The target is a Rib/alpha-like domain-containing protein from Staphylococcus simulans, and the sequence used here may be just one domain of it. The site is a short helix carrying both acidic and basic side chains, together with the strands and loops beside it. The binder is a 116-residue nanobody. Every structure and every effect on binding below is a computed prediction, not a measurement.

Target sequence: MKYDPKAGEITKHFGEKATPDEVKSKVTVPGYPENSQPYTVTVDEAKIPDGQTPGEVEVPATVTYPDKTTDVVNVKVTTGPKDSDTYEPTTGEIKKHTVHLQLKKK

Starting nanobody: QVQLVESGGGLVRTGGSLRLSCAASGSSISDLIVKWYRQAPGLQREWIATIYPGGQRDYASSVEGRFTGSRENEETVYLYLNNLEPEDTAVYYCEVSDPDRSRSYWGQGTQVTVSS

Structure prediction before any mutation:
């Protein structure tokens, strides 16, 4: 195999589900020539966690090259803990984390 | 905060070409997903391309083969528009999103007008 694809990681807050595009975005192919025909990435969407179970899940992603050969890598998708389990302030200084700004989606 | 500016639009004849730019001022977007949309007057916004951090690019069928996305550097993505038709007339927008967060950013758009 000429190329060795790499898979990154995604971390989501509890209740958020990664999209297939976000999972695909974590797959790279170091050294792949910029002026060649692009490879494609497909993900096993049934394996993308629904965001309701904290923890780590590996999501298979298949890289398909122009010659139709493939590589498989696993993208680690982590669902974070519930806010009630993470932030129970009992002191005067707590790092507050509510991401409530949602920009317009496609 | 990521500030995005689209540019490169203009008036071009049928069959002509343009290069649109999506530039982030002072911020890296090399690890972010860049999507292109367009909106013609009175119509719904239409997704046309996704340029991933790696080498993958997806295109809507209406533009596949004519439009090509590329990353220029850590701050700039191009969309090359070739063989333009009057139906491509629209305001073109880029959206940049962080796959690790539920946040995306939009530019204000650049007008493309294709005359017959």
């Amino acid at each position: 195999m000429k190329y060795d694809p790499k898979a990154g990681e995604i971390t989501k807050h509890f209740g958020e589900k990664a999209t297939p595009d976000e999972v695909k975005s974590k797959v790279t192919v170091p050294g792949y020539p910029e002026n060649s025909q692009p490879y494609t990435v497909t993900v096993d969407e049934a394996k993308i966690p629904d965001g309701q179970t904290p923890g780590e899940v590996e999501v298979p992603a298949t890289v398909t090259y122009p010659d139709k050969t493939t590589d498989v890598v696993n993208v680690k998708v982590t669902t974070g803990p519930k806010d009630s389990d993470t932030y129970e302030p009992t002191t005067g200084e707590i790092k507050k984390h509510t991401v409530h700004l949602q920009l317009k989606k496609k | 905060q990521v500030q995005l500016v689209e540019s490169g639009g203009g008036l071009v004849r049928t069959g002509g070409s343009l290069r649109l730019s999506c530039a982030a001022s002072g911020s890296s977007i090399s690890d972010l997903i860049v999507k292109w949309y367009r909106q013609a007057p009175g119509l719904q916004r239409e997704w046309i391309a996704t340029i991933y951090p790696g080498g993958q690019r997806d295109y809507a069928s209406s533009v596949e083969g004519r439009f090509t996305g590329s990353r220029e550097n850590e701050e700039t993505v191009y969309l090359y528009l070739n063989n333009l038709e009057p139906e491509d007339t629209a305001v073109y927008y880029c959206e940049v999103s962080d796959p690790d967060r539920s946040r995306s950013y939009w530019g204000q758009g650049t007008q493309v007008t294709v005359s017959s």

Numbering runs sequentially along each chain, so these are not standard antibody numbers. The target's helix includes Asp21, Glu22, Lys24, Ser25 and Lys26. Lys12 lies on one nearby strand, and Tyr39, Thr40 and Val41 lie on another. Mutations are always in the nanobody, and each design is compared with the working design, meaning the best so far. Initially that is the starting sequence.

The modeled complex suggests that p.Ile33Asp greatly loosens binding. Ile33, in CDR1, rests against the target's Glu22 and Ser25, and with aspartate there the nanobody has no reliable placement. The likely problem is that a greasy side chain gives way to a negative charge right beside an acidic part of the helix.

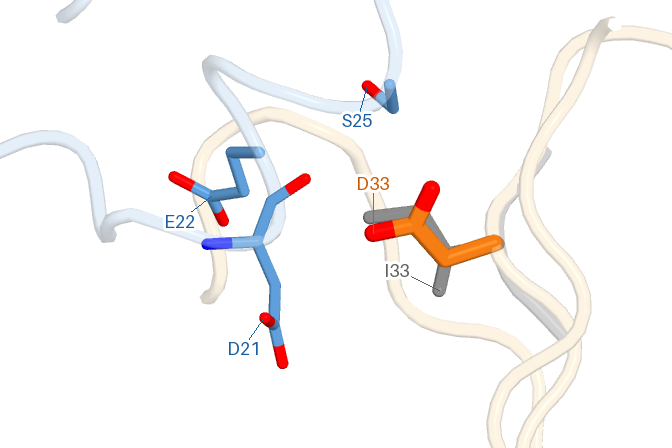
p.Ile33Asp overlaid on the working design's pose near target Asp21, Glu22 and Ser25, with the old side chain gray, the new one orange and target residues blue. Dashes in these pictures mark polar contacts in a single prediction; the text counts only contacts that most of the models share.

The predicted effect of combining p.Ile33Lys, p.Tyr52Asp and p.Asp58Ser is a large reduction in binding. Besides changing Ile33, this removes two CDR2 side chains. Tyr52 hydrogen-bonds to target Asp21 and lies across Asp21, Lys24 and Ser25, while Asp58 forms a salt bridge with target Lys24, though it also sits near the like charge of Asp21. No dependable complex emerges, and the blame can't be divided among the three mutations.

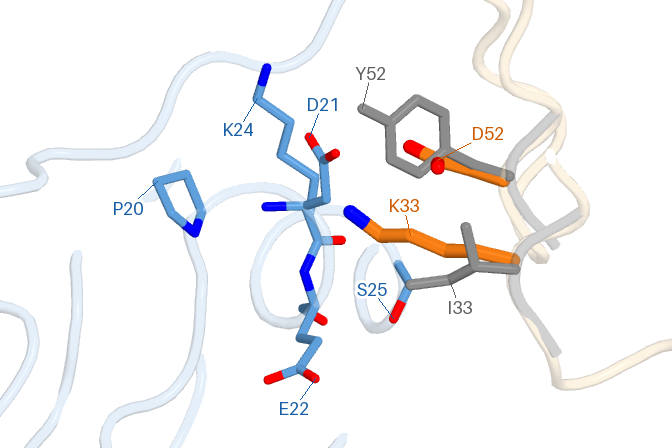
p.Ile33Lys and p.Tyr52Asp overlaid on the working design's pose, with target Asp21, Glu22, Lys24 and Ser25.

For p.Thr50Lys, the computed outcome is negative for binding. Thr50, in CDR2, has no consistent contact with the target, and the lysine variant's position is uncertain, so contacts don't explain the loss. A long, charged side chain may simply fit poorly there, even with target Asp21 nearby.

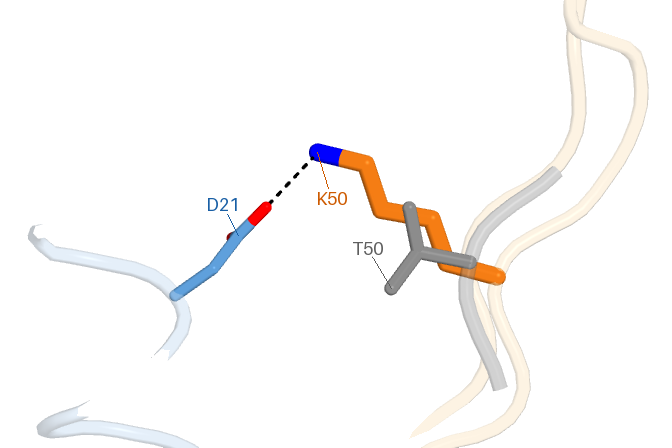
p.Thr50Lys and target Asp21.

Modeling suggests that p.Pro99Ser weakens binding. Pro99, in CDR3, sits against target Glu22 and Lys26, and its backbone hydrogen-bonds to target Lys12. The serine version doesn't settle into a trustworthy pose. Serine still has a backbone to offer, so what is missing is probably the proline ring, which both provides a compact nonpolar surface and restrains the loop.

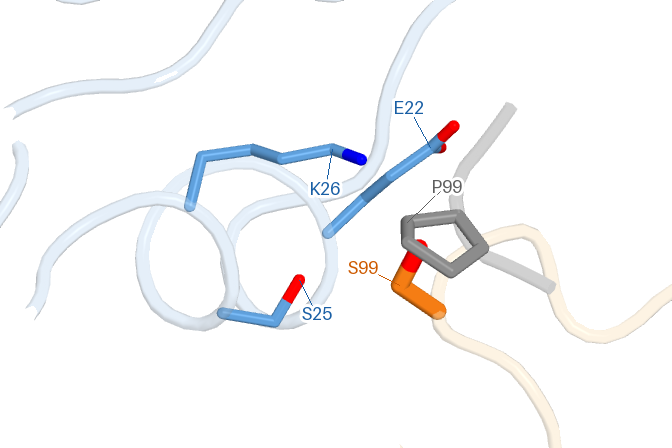
p.Pro99Ser beside target Glu22, Ser25 and Lys26.

The expected effect of p.Lys35Asp is a steep drop in binding. Lys35, in CDR1, makes a salt bridge with target Asp21, and after the mutation the model can't place the nanobody with confidence. Reversing the charge presumably turns an attraction into a repulsion.

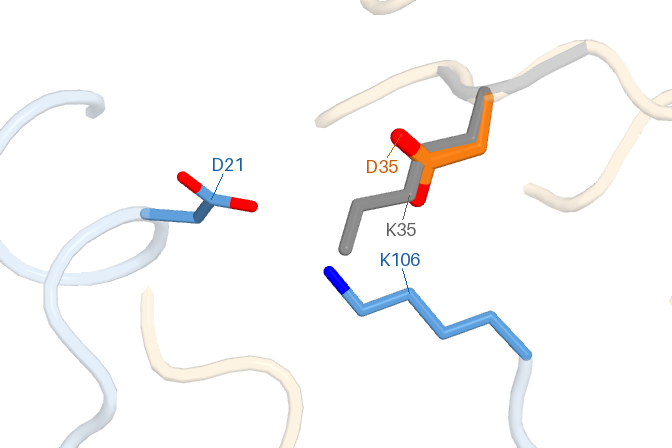
p.Lys35Asp overlaid on the working design's pose, with target Asp21 and Lys106.

With p.Tyr52His, the computed result is strongly negative for binding. Tyrosine supplies both a hydrogen bond to target Asp21 and a broad face over Asp21, Lys24 and Ser25, whereas histidine yields no credible arrangement. Histidine is aromatic and can hydrogen-bond, but its ring is smaller and more polar, so it may cover this stretch of helix poorly.

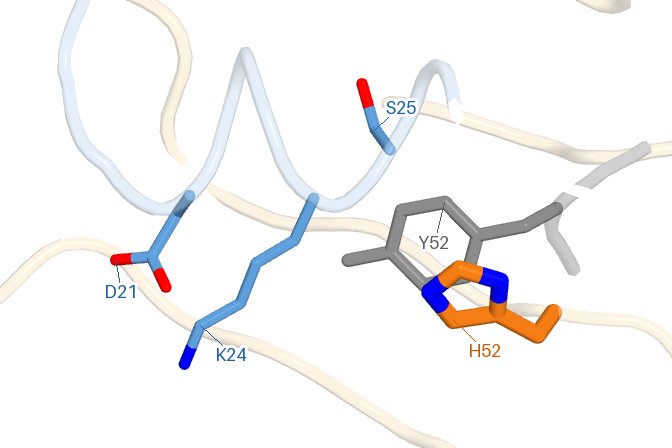
p.Tyr52His beside target Asp21, Lys24 and Ser25.

The model suggests that p.Tyr52Gln makes binding much weaker. Again, tyrosine's contacts with the helix give way to an uncertain pose. Glutamine could in principle donate a hydrogen bond to target Asp21, so polar groups alone seem unable to stand in for the large, flat ring.

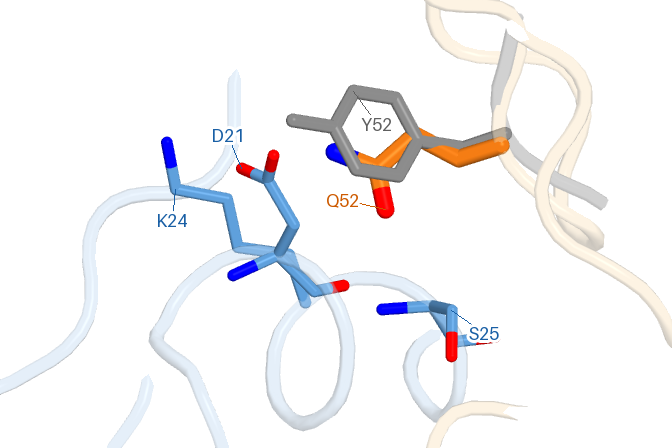
p.Tyr52Gln overlaid on the working design's pose, with target Asp21, Lys24 and Ser25.

The predicted effect of p.Ile33Tyr is a major reduction in binding. Where isoleucine fits against target Glu22 and Ser25, tyrosine leaves no well-defined complex. This replacement is uncharged, so avoiding charge at position 33 is evidently not enough. The space probably suits a modest aliphatic side chain and not a bulky ring.

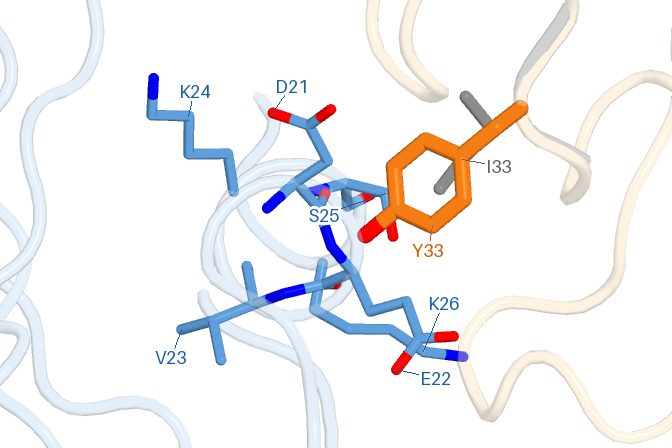
p.Ile33Tyr overlaid on the working design's pose, with target residues Asp21 through Lys26.

For p.Arg103Thr, the computed outcome is essentially flat for binding. Neither side chain at this CDR3 position touches the target consistently, which fits the lack of effect. Nanobody Pro99 picks up a contact with target Ser25, but the starting sequence remains the working design.

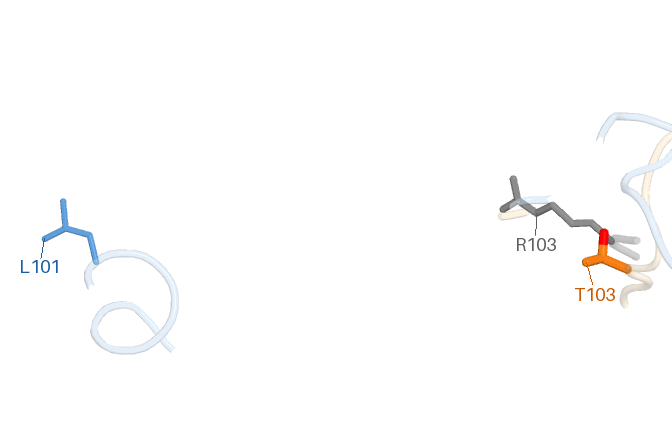
p.Arg103Thr and target Leu101.

The modeled complex suggests that p.Gly55Ala tightens binding. Gly55, in CDR2, offers only a backbone hydrogen bond to target Tyr39. Alanine doesn't show that bond here, but it nestles against target Tyr32, Glu34 and Tyr39. Its neighbors adjust too: Gln56 gains contact with Tyr39 and a hydrogen bond to the Lys24 backbone, Arg57 reaches Pro38, and Asp58 is no longer close to Asp21. A plausible reading is that the methyl group fills a small gap by the two tyrosines and seats the loop better. This becomes the working design.

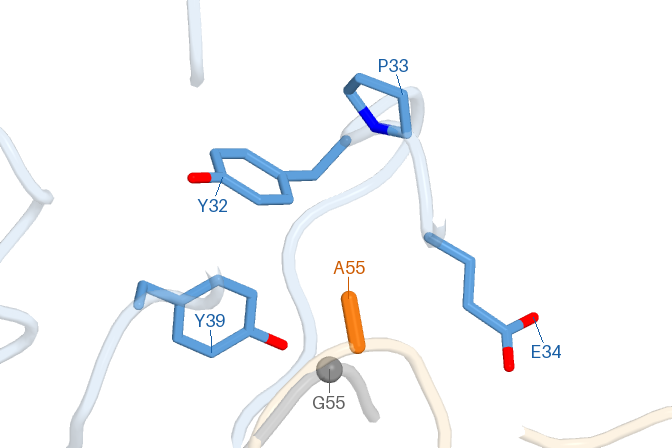
p.Gly55Ala among target Tyr32, Pro33, Glu34 and Tyr39.

On that background, the predicted effect of p.Tyr52Asn is a severe loss of binding. Tyr52 still hydrogen-bonds to target Asp21 and covers Asp21, Lys24 and Ser25, and no convincing pose is found with asparagine. As with histidine and glutamine, a smaller polar group probably leaves too much of the helix uncovered.

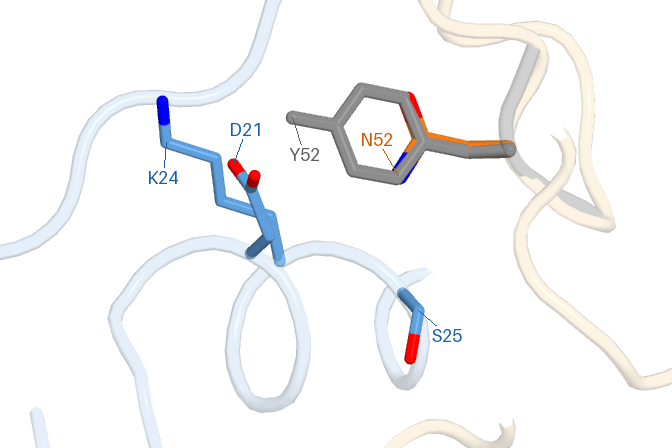
p.Tyr52Asn overlaid on the working design's pose, with target Asp21, Lys24 and Ser25.

For p.Pro99Leu, the computed outcome is heavily negative for binding. In the working design, proline touches target Glu22, Ser25 and Lys26 and makes its backbone hydrogen bond to Lys12. Leucine keeps only the Glu22 contact. Since polar serine and nonpolar leucine both fare worse, proline's shape and its hold on the backbone look more important than hydrophobicity.

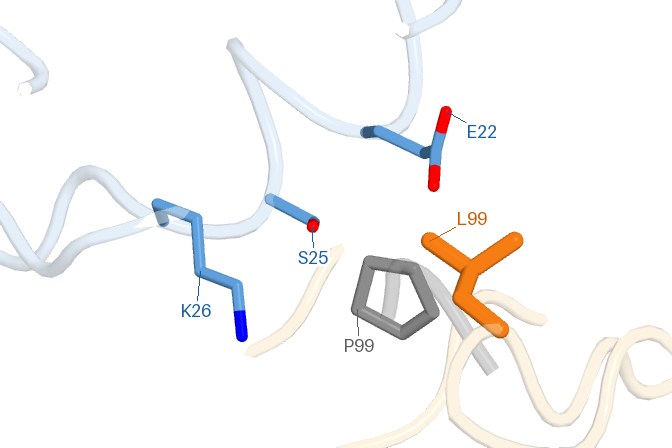
p.Pro99Leu beside target Glu22, Ser25 and Lys26.

Modeling suggests that p.Gln56Arg loosens binding dramatically. Gln56, in CDR2, lies against target Tyr39 and Val41 and hydrogen-bonds to the Lys24 backbone. With arginine, the docking becomes unreliable. It may be too long for the space between helix and strand, and it would bring a positive charge near Lys24.

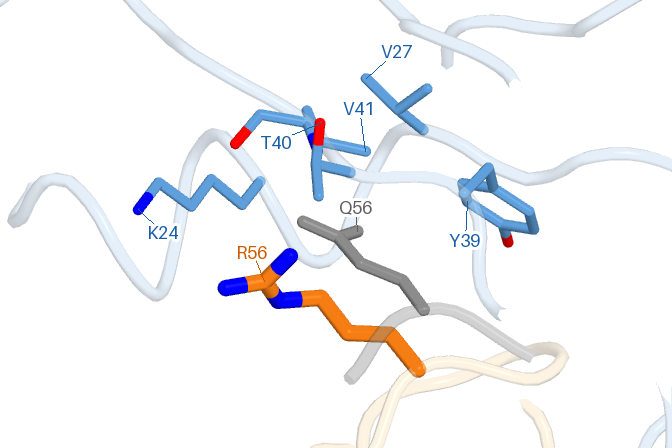
p.Gln56Arg with target Lys24, Val27, Tyr39, Thr40 and Val41.

The predicted effect of p.Ser97His is an improvement in binding. Ser97, in CDR3, makes no lasting contact, but histidine reaches target Glu22, leaning on it and forming a hydrogen bond. Nanobody Ser102 also gains a hydrogen bond to target Lys12, while Pro99 gives up its contacts with Ser25 and Lys26. Providing a partner for the Glu22 carboxylate likely helps outweigh those losses. The working design now carries p.Gly55Ala and p.Ser97His.

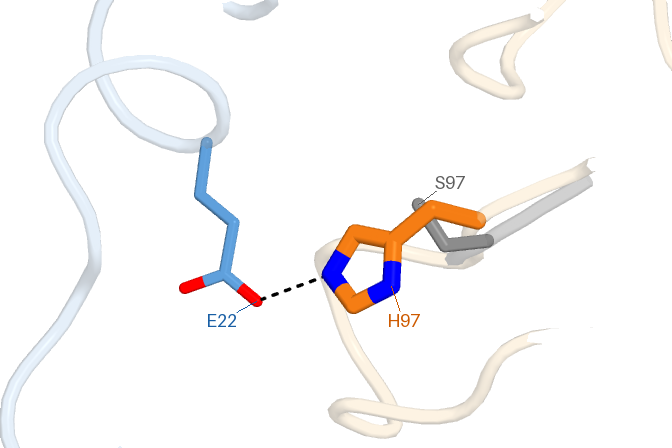
p.Ser97His and target Glu22.

With p.Ser104Thr, computed binding is about unchanged. Neither serine nor threonine at this CDR3 position engages the target. Elsewhere, nanobody Ile33 gains a contact with target Glu22, and Lys35 loses its packing against Asp21, with no evident net benefit. The mutation isn't carried forward.

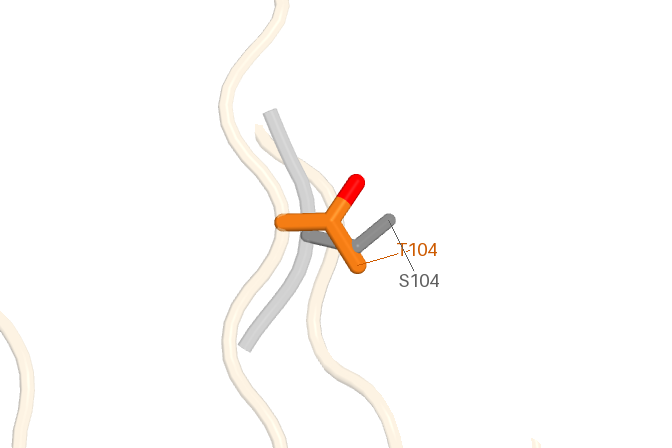
p.Ser104Thr, with no target residue near enough to be drawn.

The modeled complex suggests that p.Ser102Asp weakens binding. Ser102, in CDR3, hydrogen-bonds to target Lys12 and Glu16. Aspartate makes a salt bridge with Lys12, but it also lands near the negative charges of Glu16 and Glu22. Meanwhile, nanobody Pro99 loses its backbone bond to Lys12, and Ile33 loses contact with Asp21. The new salt bridge apparently can't pay for all that. A neutral hydroxyl can work with both acidic and basic neighbors, which a carboxylate generally can't.

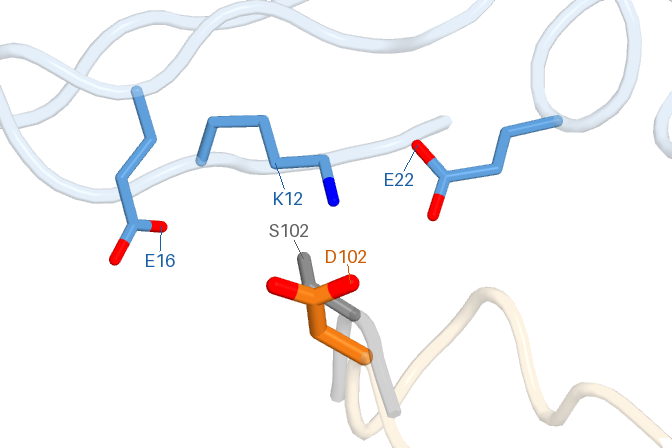
p.Ser102Asp among target Lys12, Glu16 and Glu22.

Taken together, p.Ser30Thr, p.Tyr52Phe and p.Gln56Asn have the predicted effect of improving binding. Position 30, in CDR1, has no regular target contact before or after. Phe52 keeps the ring against target Asp21, Lys24 and Ser25, without tyrosine's hydrogen bond. Asn56 lies along target Tyr39, Thr40 and Val41, hydrogen-bonding to the backbone of Val41 where glutamine bonded to that of Lys24. Nanobody Ala55 gains a backbone hydrogen bond to Tyr39, while Asp58 loses its salt bridge with Lys24 and Lys35 loses its packing against Asp21.

No one mutation can take the credit. Still, the result shows that this design can do without the hydroxyl at 52, supporting the idea that the ring is what the earlier replacements lack. All three mutations join the working design.

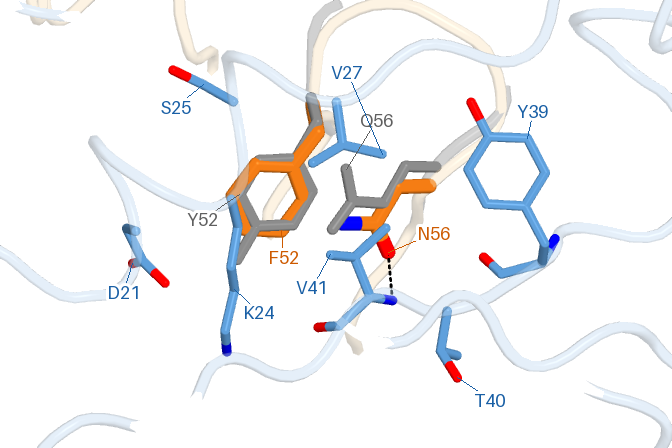
p.Gln56Asn and p.Tyr52Phe with target Asp21, Lys24, Ser25, Tyr39, Thr40 and Val41.

For p.Ile33Glu, the computed outcome is sharply negative for binding. Ile33 now touches target Asp21, Glu22 and Ser25, and glutamate leaves the nanobody without a clear position. Like aspartate, it would replace a snug nonpolar contact with a negative charge next to two others.

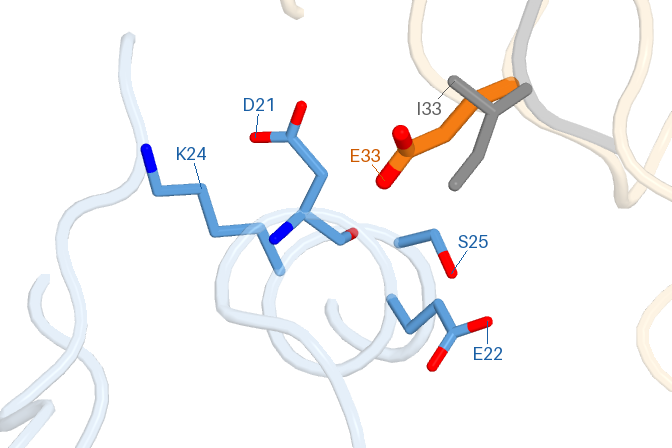
p.Ile33Glu overlaid on the working design's pose, with target Asp21, Glu22, Lys24 and Ser25.

The model suggests that p.Lys35Pro, p.Pro99Ile and p.Ser102Leu together loosen binding a great deal. The original residues provide Lys35's salt bridge with target Asp21, Pro99's contact with Glu22, and the hydrogen bonds from both Pro99 and Ser102 to Lys12. The variant has no firm pose. Each change could plausibly hurt, and proline at 35 may also strain the nanobody's own fold, but their effects can't be separated.

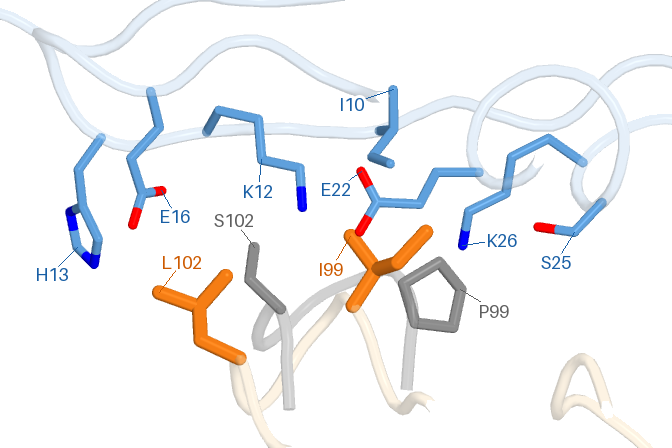
p.Pro99Ile and p.Ser102Leu overlaid on the working design's pose, with target Lys12, Glu16, Glu22, Ser25 and Lys26.

The best design overall therefore carries p.Ser30Thr, p.Tyr52Phe, p.Gly55Ala, p.Gln56Asn and p.Ser97His. It is predicted to bind far better than the starting nanobody, and its interface is modeled with confidence.

Final nanobody: QVQLVESGGGLVRTGGSLRLSCAASGSSITDLIVKWYRQAPGLQREWIATIFPGANRDYASSVEGRFTGSRENEETVYLYLNNLEPEDTAVYYCEVHDPDRSRSYWGQGTQVTVSS

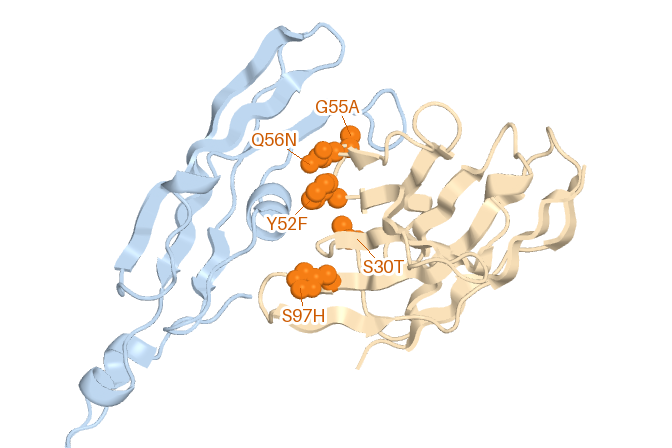
The whole final complex, with the target pale blue, the nanobody pale orange and the side chains that differ from the start shown as orange spheres.

So what does this target want? At its helix, the predictions favor nonpolar surfaces of the right size with polar partners alongside. That means isoleucine at nanobody position 33 and a six-membered aromatic ring at 52, with a positive charge at 35 for target Asp21 and histidine at 97 for Glu22. In CDR3, they favor proline at 99 and a small neutral hydroxyl at 102, both bonding to target Lys12. By the target's Tyr32 and its Tyr39 to Val41 strand, they favor alanine over glycine at 55 and a neutral amide at 56.

Other nanobody residues contribute modeled contacts but are never mutated here. Pro53 touches target Ser25, Asp100 pairs with Lys26, and Arg57 and the framework residues Ser70 and Arg71 meet the loop around Glu34 and Asn35. The conservative change at 104 and the loss of arginine at 103 make little predicted difference.

The predictions argue against acidic residues at 33, 35 and 102, which all lie near the target's own carboxylates. They also disfavor a bulky ring at 33, smaller polar groups at 52, long basic side chains at 50 or 56, and replacing Pro99. Because this site mixes positive and negative charges so closely, check all the neighbors of any charge you add, not just its prospective partner.